The target is the Actinomycetes UPF0102 protein PFREUD_14250, or possibly one domain of it: MSTLVTGRYGEDLAAEYLRGLGWTIVDRNWRCGSGELDIVAYEPVERTHTTVFVEVKYRTGRGFGDPLEAITATKRRHLRASCAQWLAEHGPTGVVRIDAIGIVGMRGSAPVLRHLRGLA

The starting design is a 77-residue minibinder: MKLTKEEAKELIRFVGAENEKALLEVMKEEGFEIDEEVLEAEEEAGEESLIYAKIFTKEEKILYARLRLRKIAKEQQ

Predicted complex (target, then binder):
């Protein structure tokens, strides 16, 4: 089982979850000099939207800890720099937020998904 | 090169009033004039600015500004 195949599966699950909330997926796997953005999406808010950068962590089985605990301060810094670059290329359009989605995949049952709004 | 008032306002709103001095320096470094449009943009944008950028540090806001200015410059050629 390759990390690349597992990672794409987790991102696909996250994207479907976000679409189920009514969000629009704008970009996936966007790369820049500072790193990579897993998902960029628009969350509808009344007559406009919030631009949300979503970091996805996927893990199989009953491993140690919450997948979201793997998001370190160093990773957050690289993520913010990548978000700034994405915004510079696309122009700011309103409120911006960073979210995380942690997914634990289990054989024989539905994966367990946790969506953290506002990654501090 | 010159920024439109709207381009300047978006930069100011992202970078924040507290970082305007640094923003003006980056504008000069990237070849843009500090003209009447920029000065008007500073006055108009300063009261609305900060919601966009709460999650970013000063350094990240300045990175955004430099990259945005370079993209604008390319579009003007």
């Amino acid at each position: 089982m390759s990390t690349l195949v597992t990672g794409r599966y987790g991102e696909d699950l996250a994207a479907e979850y976000l679409r189920g909330l009514g969000w629009t997926i704008v970009d996936r796997n966007w790369r820049c000099g500072s790193g990579e953005l897993d998902i960029v999406a628009y969350e509808p808010v009344e007559r406009t939207h919030t631009t949300v950068f979503v970091e996805v962590k996927y893990r199989t089985g009953r491993g140690f800890g919450d997948p979201l605990e793997a998001i370190t301060a160093t990773k957050r810094r690289h993520l913010r720099a990548s978000c700034a670059q994405w915004l510079a290329e696309h122009g700011p359009t309103g409120v911006v937020r960073i979210d995380a989605i942690g997914i634990v995949g289990m054989r024989g049952s539905a994966p367990v998904l946790r969506h953290l709004r506002g990654l501090a | 090169m010159k920024l439109t008032k709207e381009e300047a306002k978006e930069l100011i709103r992202f970078v924040g009033a507290e970082n305007e001095k640094a923003l003006l320096e980056v504008m000069k470094e990237e070849g843009f004039e500090i003209d009447e449009e920029v000065l008007e943009a500073e006055e108009e944008a300063g009261e609305e600015s900060l919601i966009y950028a709460k999650i970013f540090t000063k350094e990240e806001k300045i990175l955004y500004a430099r990259l945005r200015l370079r993209k604008i410059a390319k579009e003007q050629q």

The site comprises a target helix that includes Arg80 to Glu89, the following loop with Pro92 and Gly94, and the strand residues Val96 and Ile98. The binder meets it with helix 4, a loop bearing Tyr52, Ile55 and Phe56, and Phe14 from helix 1. All structures and binding outcomes are computational predictions, not experimental measurements. Each step mutates the working design, the one with the best computed interface score up to that point.

## Step 1: positions 14, 60 and 71

The combination of p.Phe14Trp, p.Glu60Tyr and p.Lys71Arg ranks far lower than the starting design. Originally, Phe14 rests on target Leu87, Glu60 forms a salt bridge with target Arg80, and Lys71 lies against target Glu89. The variant cannot be placed reliably, so its contacts are unknown. Loss of the charge pair and crowding by tryptophan are both plausible causes.

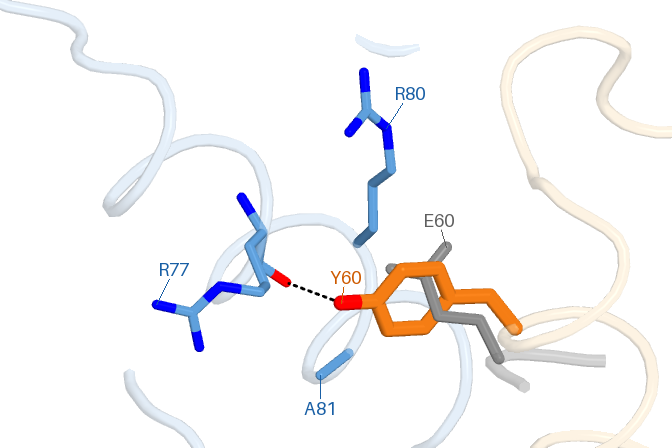
The p.Glu60Tyr mutation, with the old side chain in gray, the new one in orange, and target Arg77, Arg80 and Ala81 in blue. Only one of the repeated predictions is pictured each time, with dashes for its possible hydrogen bonds; the discussion ignores those that don't recur across predictions.

## Step 2: positions 64 and 68

Together, p.Tyr64Arg and p.Arg68Tyr in helix 4 are predicted to impair binding severely. Tyr64 covers target Leu87, Ala88 and Pro92, while Arg68 hydrogen-bonds to the backbone of target Ala88. The swap yields no dependable bound structure, perhaps because it puts a charge on a nonpolar patch and removes a long, flexible hydrogen-bond donor from position 68.

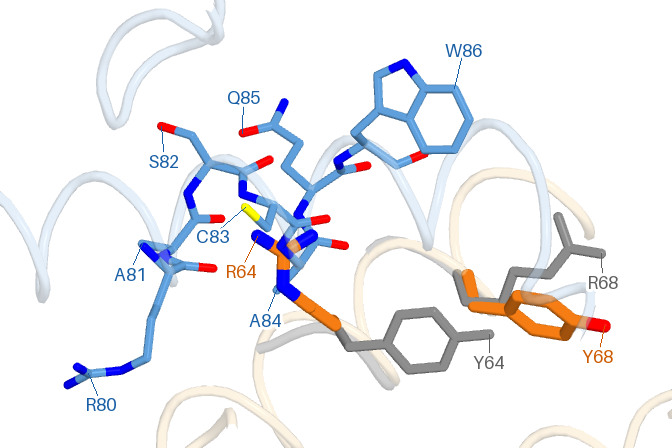
The p.Tyr64Arg and p.Arg68Tyr mutations, overlaid on the earlier pose, with target Arg80 to Trp86.

## Step 3: positions 14, 56 and 63

A variant with p.Phe14Leu, p.Phe56Trp and p.Leu63Lys is expected to be a much weaker binder. Phe56 sits against target Arg80, Cys83, Ala84 and Leu87, the last shared with binder Phe14, and binder Leu63 grazes target Ala81. The new contacts are uncertain. Enlarging one ring and removing the other may spoil the fit around target Leu87, although the added charge could also matter.

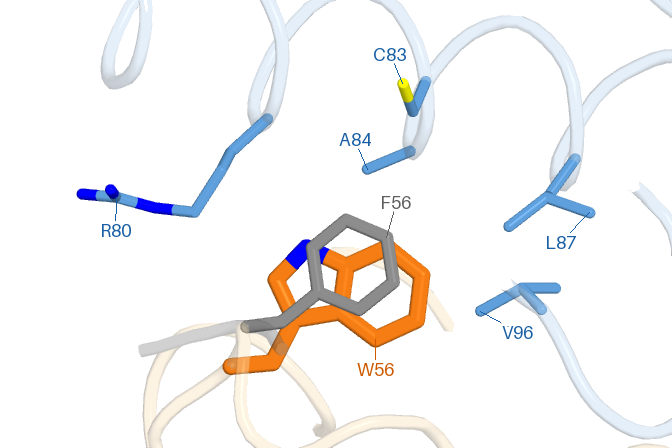
The p.Phe56Trp mutation with target Arg80, Cys83, Ala84, Leu87 and Val96.

## Step 4: positions 60 and 68

Pairing p.Glu60Arg with p.Arg68Phe is computed to be highly unfavorable. No reliable complex emerges, but the chemistry suggests two problems. Arginine at binder position 60 would face the like charge of target Arg80, and phenylalanine cannot replace the side-chain hydrogen bond to target Ala88.

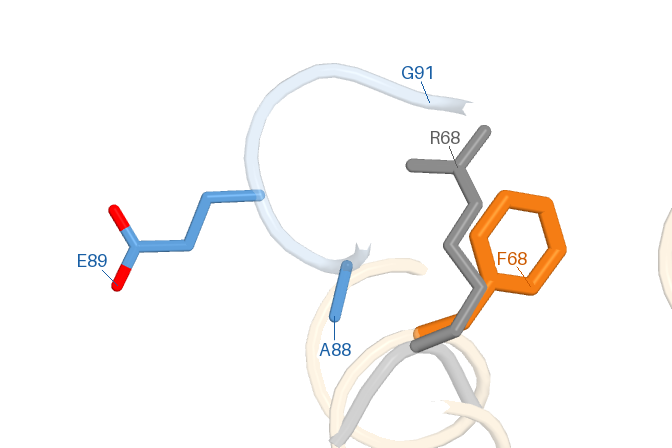
The p.Arg68Phe mutation, overlaid on the earlier pose, with target Ala88, Glu89 and Gly91.

## Step 5: positions 56, 60 and 64

With p.Phe56Leu, p.Glu60Leu and p.Tyr64Ile, the design is far inferior by the score. Aliphatic side chains replace two rings around target Leu87 and the acid paired with target Arg80, leaving the binding mode unresolved. Hydrophobicity alone appears to be a poor substitute for the original shapes and charge.

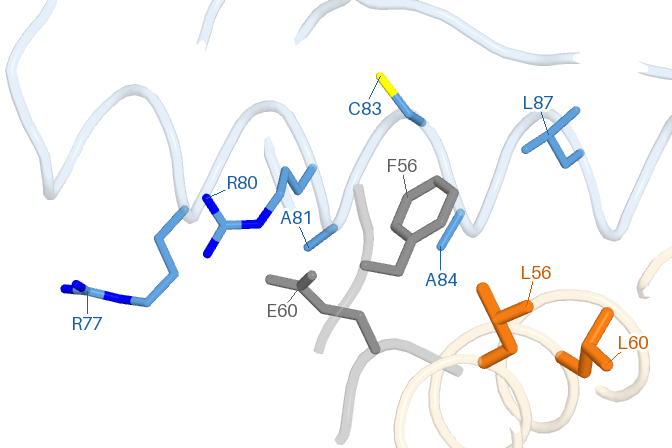
The p.Phe56Leu and p.Glu60Leu mutations, overlaid on the earlier pose, with target Arg80, Cys83, Ala84 and Leu87.

## Step 6: positions 14 and 64

The mutations p.Phe14Val and p.Tyr64Thr are predicted to impair binding greatly. Both original rings touch target Leu87, from different binder helices. Their short, branched replacements probably cannot reach as far, though the modelled complex is too uncertain to confirm this.

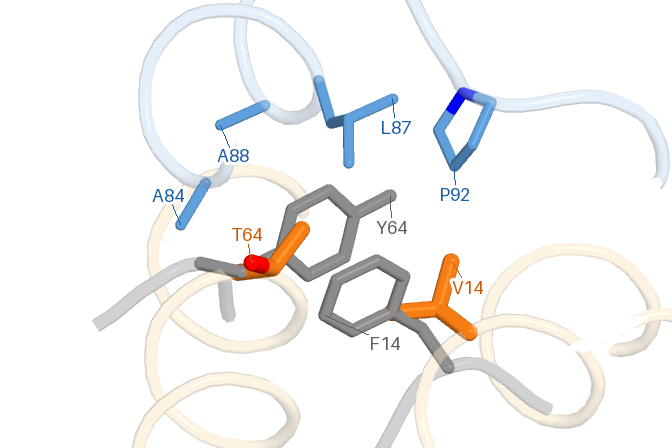
The p.Tyr64Thr and p.Phe14Val mutations with target Ala84, Leu87, Ala88 and Pro92.

## Step 7: positions 10 and 68

The variant carrying p.Glu10His and p.Arg68Met ranks much lower, so the starting sequence remains the working design. Glu10 in helix 1 only brushes target Pro92, whereas Arg68 both touches and hydrogen-bonds to target Ala88. The variant has no trustworthy placement. Methionine's inability to donate that bond is a possible cause, but Arg68 is never mutated alone.

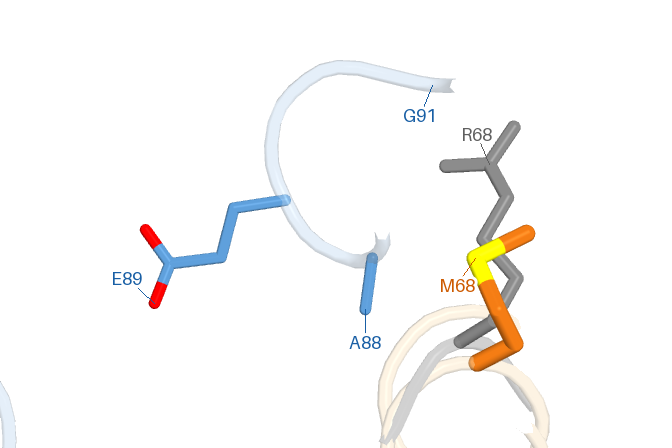
The p.Arg68Met mutation with target Ala88, Glu89 and Gly91.

## Step 8: positions 42, 67 and 74

Introducing p.Glu42Ile, p.Leu67Val and p.Lys74Arg is computed to be highly favorable, and all three enter the working design. In helix 4, Leu67 lies against target Gln85, whereas the smaller Val67 meets target Ala88 and Glu89, and binder Leu63 takes up contact with Gln85. Arg74 forms a salt bridge with target Glu89, where Lys74 has no lasting contact. Position 42 in helix 3 has no steady partner on the target before or after. Closer seating of helix 4 and the new charge pair may explain the gain, but no single mutation can be credited.

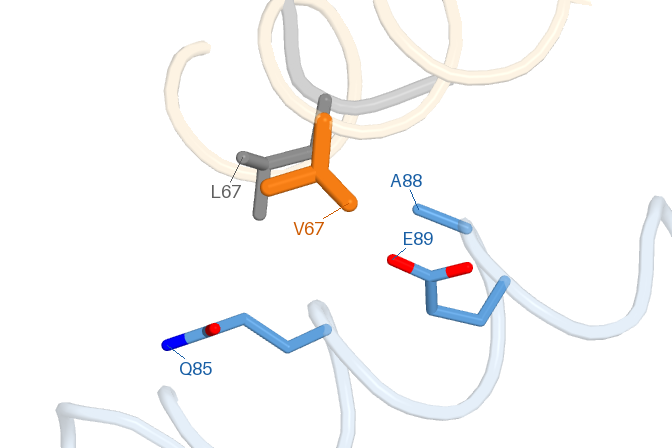
The p.Leu67Val mutation with target Gln85, Ala88 and Glu89.

## Step 9: positions 22 and 72

Adding p.Ala22Glu and p.Ile72Phe is predicted to improve binding, and both are kept. Neither position 22 in helix 2 nor position 72 in helix 4 consistently touches the target in either design. The contacts do not explain the gain, which might arise within the binder's own fold.

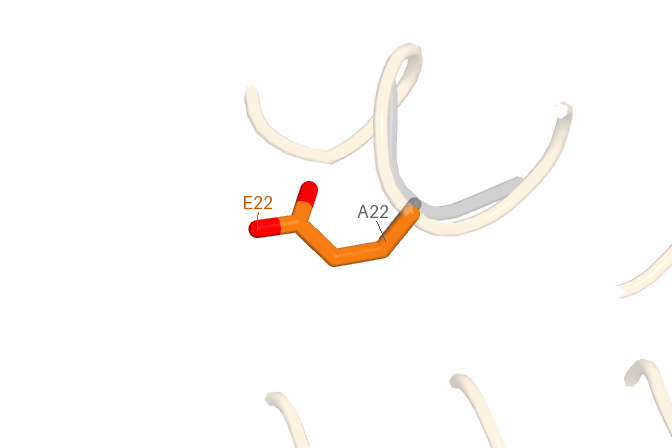
The p.Ala22Glu mutation, with no target residue near enough to be drawn.

## Step 10: positions 17 and 60

The pair p.Ala17Lys and p.Glu60Asp is inferior to the working design by the score and is not kept. Loop position 17 has no stable target contact in either form, and Asp60 retains both the packing and the salt bridge with target Arg80. The shorter acid or the new lysine could impose a subtle strain, but the contacts reveal no cause.

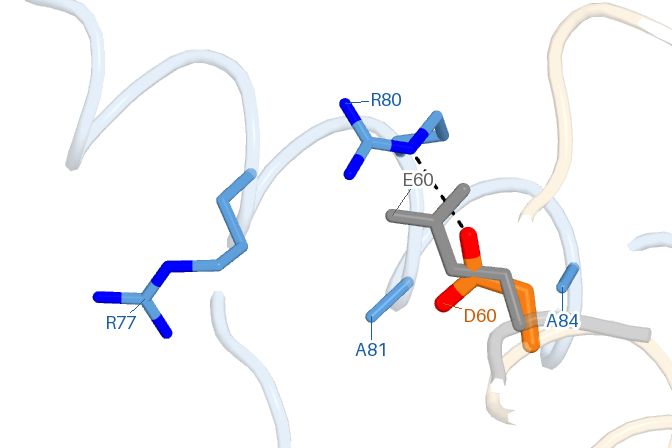
The p.Glu60Asp mutation with target Arg77, Arg80, Ala81 and Ala84.

## Step 11: positions 17, 60 and 61

Combining p.Ala17Lys and p.Glu60Asp with p.Lys61Met ranks about level with the working design, which stays in place. Asp60 again pairs with target Arg80, and positions 17 and 61 make no steady target contact. Elsewhere, binder Tyr52 gains a hydrogen bond to the backbone of target Gly94, and binder Ile55 gains contact with target Val96. Comparison with step 10 suggests that Met61 in helix 4 offsets the other two mutations, presumably indirectly.

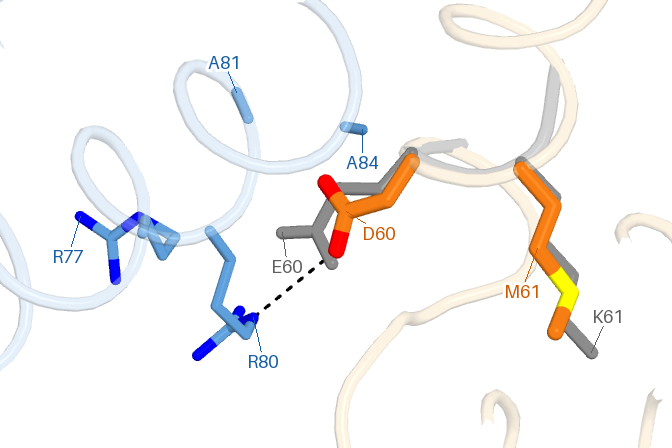
The p.Glu60Asp and p.Lys61Met mutations with target Arg77, Arg80, Ala81 and Ala84.

## Step 12: positions 10, 53 and 60

A design with p.Glu10Asp, p.Ala53Glu and p.Glu60Asp is expected to be a far weaker binder. In the working design, Glu10 leans on target Pro92 and Glu60 pairs with target Arg80, while loop residue Ala53 has no regular target partner. The variant's placement is unresolved. Because Asp60 keeps its salt bridge in steps 10 and 11, the shorter side chain at position 10 or the new loop charge probably contributes to the loss.

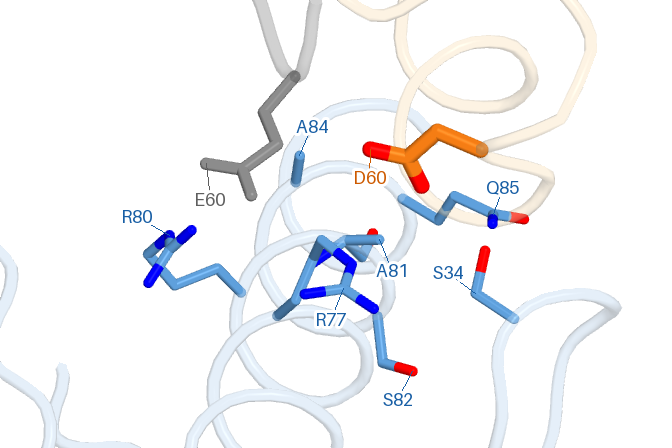
The p.Glu60Asp mutation, overlaid on the earlier pose, with target residues including Arg77, Arg80, Ala81 and Ala84.

## Step 13: positions 45 and 52

With p.Ala45Gly and p.Tyr52Glu, the variant ranks higher and becomes the working design. Tyr52 lies along target Gly94, Val95 and Val96. Glu52 still touches Gly94 and Val96 and also hydrogen-bonds to the backbone of target Thr93 and Gly94. Binder Leu50 and Ile55 gain contact with target Pro92 and Val96, respectively. A carboxylate suits exposed backbone amides and may anchor the two loops together. Position 45 in helix 3 forms no persistent target contact, but an indirect contribution from glycine cannot be excluded.

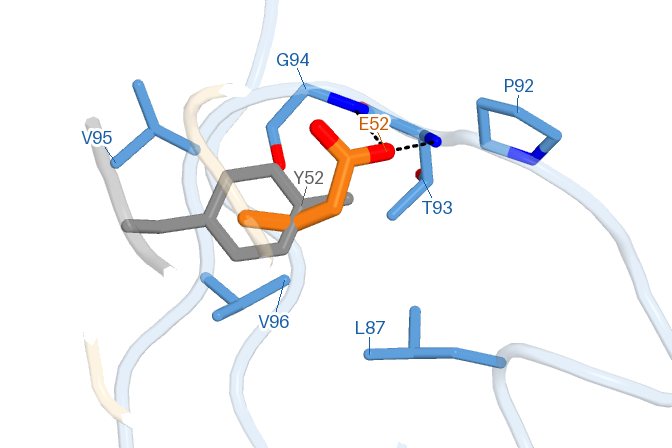
The p.Tyr52Glu mutation with target Leu87 and Pro92 to Val96.

## Step 14: positions 56 and 71

The mutations p.Phe56Met and p.Lys71Val are computed to be unfavorable and are dropped. Met56 keeps the contacts with target Cys83 and Ala84 and reaches Arg80, but loses Leu87. Binder Lys71 lies against target Glu89 and hydrogen-bonds to its backbone, whereas the short, nonpolar Val71 only skims target Ala88 and Glu89. Either loss could account for the decline.

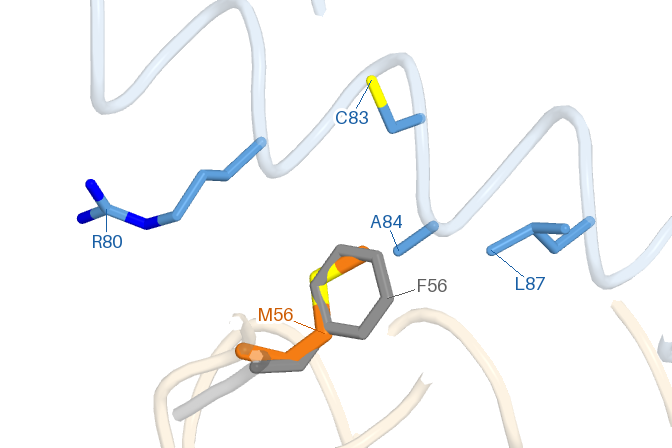
The p.Phe56Met mutation with target Arg80, Cys83, Ala84 and Leu87.

## Step 15: positions 10 and 55

Together, p.Glu10Phe and p.Ile55Gln are predicted to impair binding sharply. Phe10 keeps contact with target Pro92 and adds Gly91. Ile55 covers target Val96 and Ile98 and hydrogen-bonds through its own backbone to target Arg80, while Gln55 offers only a hydrogen bond to the Val96 backbone. Binder Glu52 also stops packing against target Gly94. The polar bond probably fails to repay the lost nonpolar burial, although Phe10 may share responsibility.

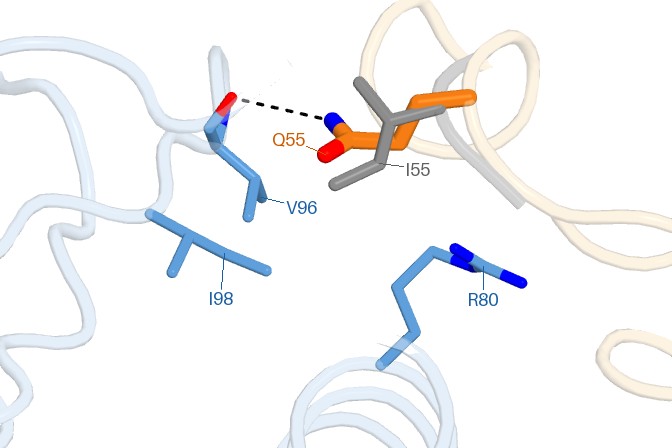
The p.Ile55Gln mutation with target Arg80, Val96 and Ile98.

## Step 16: positions 56, 60 and 71

The set p.Phe56Tyr, p.Glu60Gln and p.Lys71His is far inferior by the score and is not adopted. No convincing bound arrangement is found. Tyrosine may force a hydroxyl into the nonpolar patch of target Cys83, Ala84 and Leu87. Glutamine cannot form the salt bridge with target Arg80, and histidine may fall short of the target Glu89 backbone.

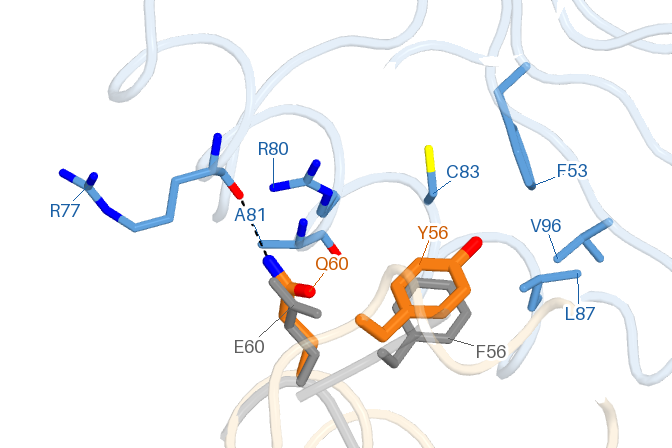
The p.Phe56Tyr and p.Glu60Gln mutations with target Arg80, Cys83, Leu87 and Val96.

## Final design

The best design overall comes from step 13: MKLTKEEAKELIRFVGAENEKELLEVMKEEGFEIDEEVLEAIEEGGEESLIEAKIFTKEEKILYARVRLRKFAREQQ

It carries p.Ala22Glu, p.Glu42Ile, p.Ala45Gly, p.Tyr52Glu, p.Leu67Val, p.Ile72Phe and p.Lys74Arg. Its interface is modelled with confidence, and it is expected to be a much stronger binder than the starting design.

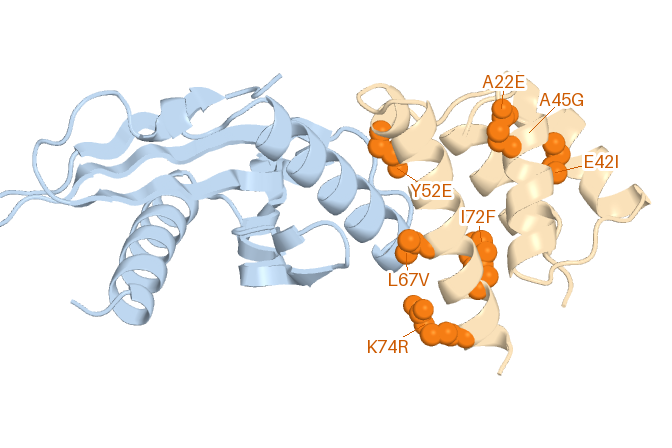
The final complex, with the target in pale blue, the binder in pale orange and side chains that differ from the start as orange spheres.

## What the predictions favor

The predictions favor a nonpolar center flanked by charge pairs. Binder Phe14, Phe56 and Tyr64 surround target Leu87 with aromatic rings, and binder Ile55 covers target Val96 and Ile98. Binder Leu63 and the compact Val67 lie along the target helix. At one end, binder Glu60 pairs with target Arg80, and at the other, binder Arg74 pairs with target Glu89. The predictions also favor polar side chains that reach the target backbone: Glu52 at target Thr93 and Gly94, and the long donors Arg68 and Lys71 at target Ala88 and Glu89.

The changes to avoid, by these predictions, are resizing or removing the central rings, making position 55 polar, neutralizing or reversing the charge at position 60, and replacing the donors at positions 68 and 71. Because these changes occur only in combinations, each preference is an inference.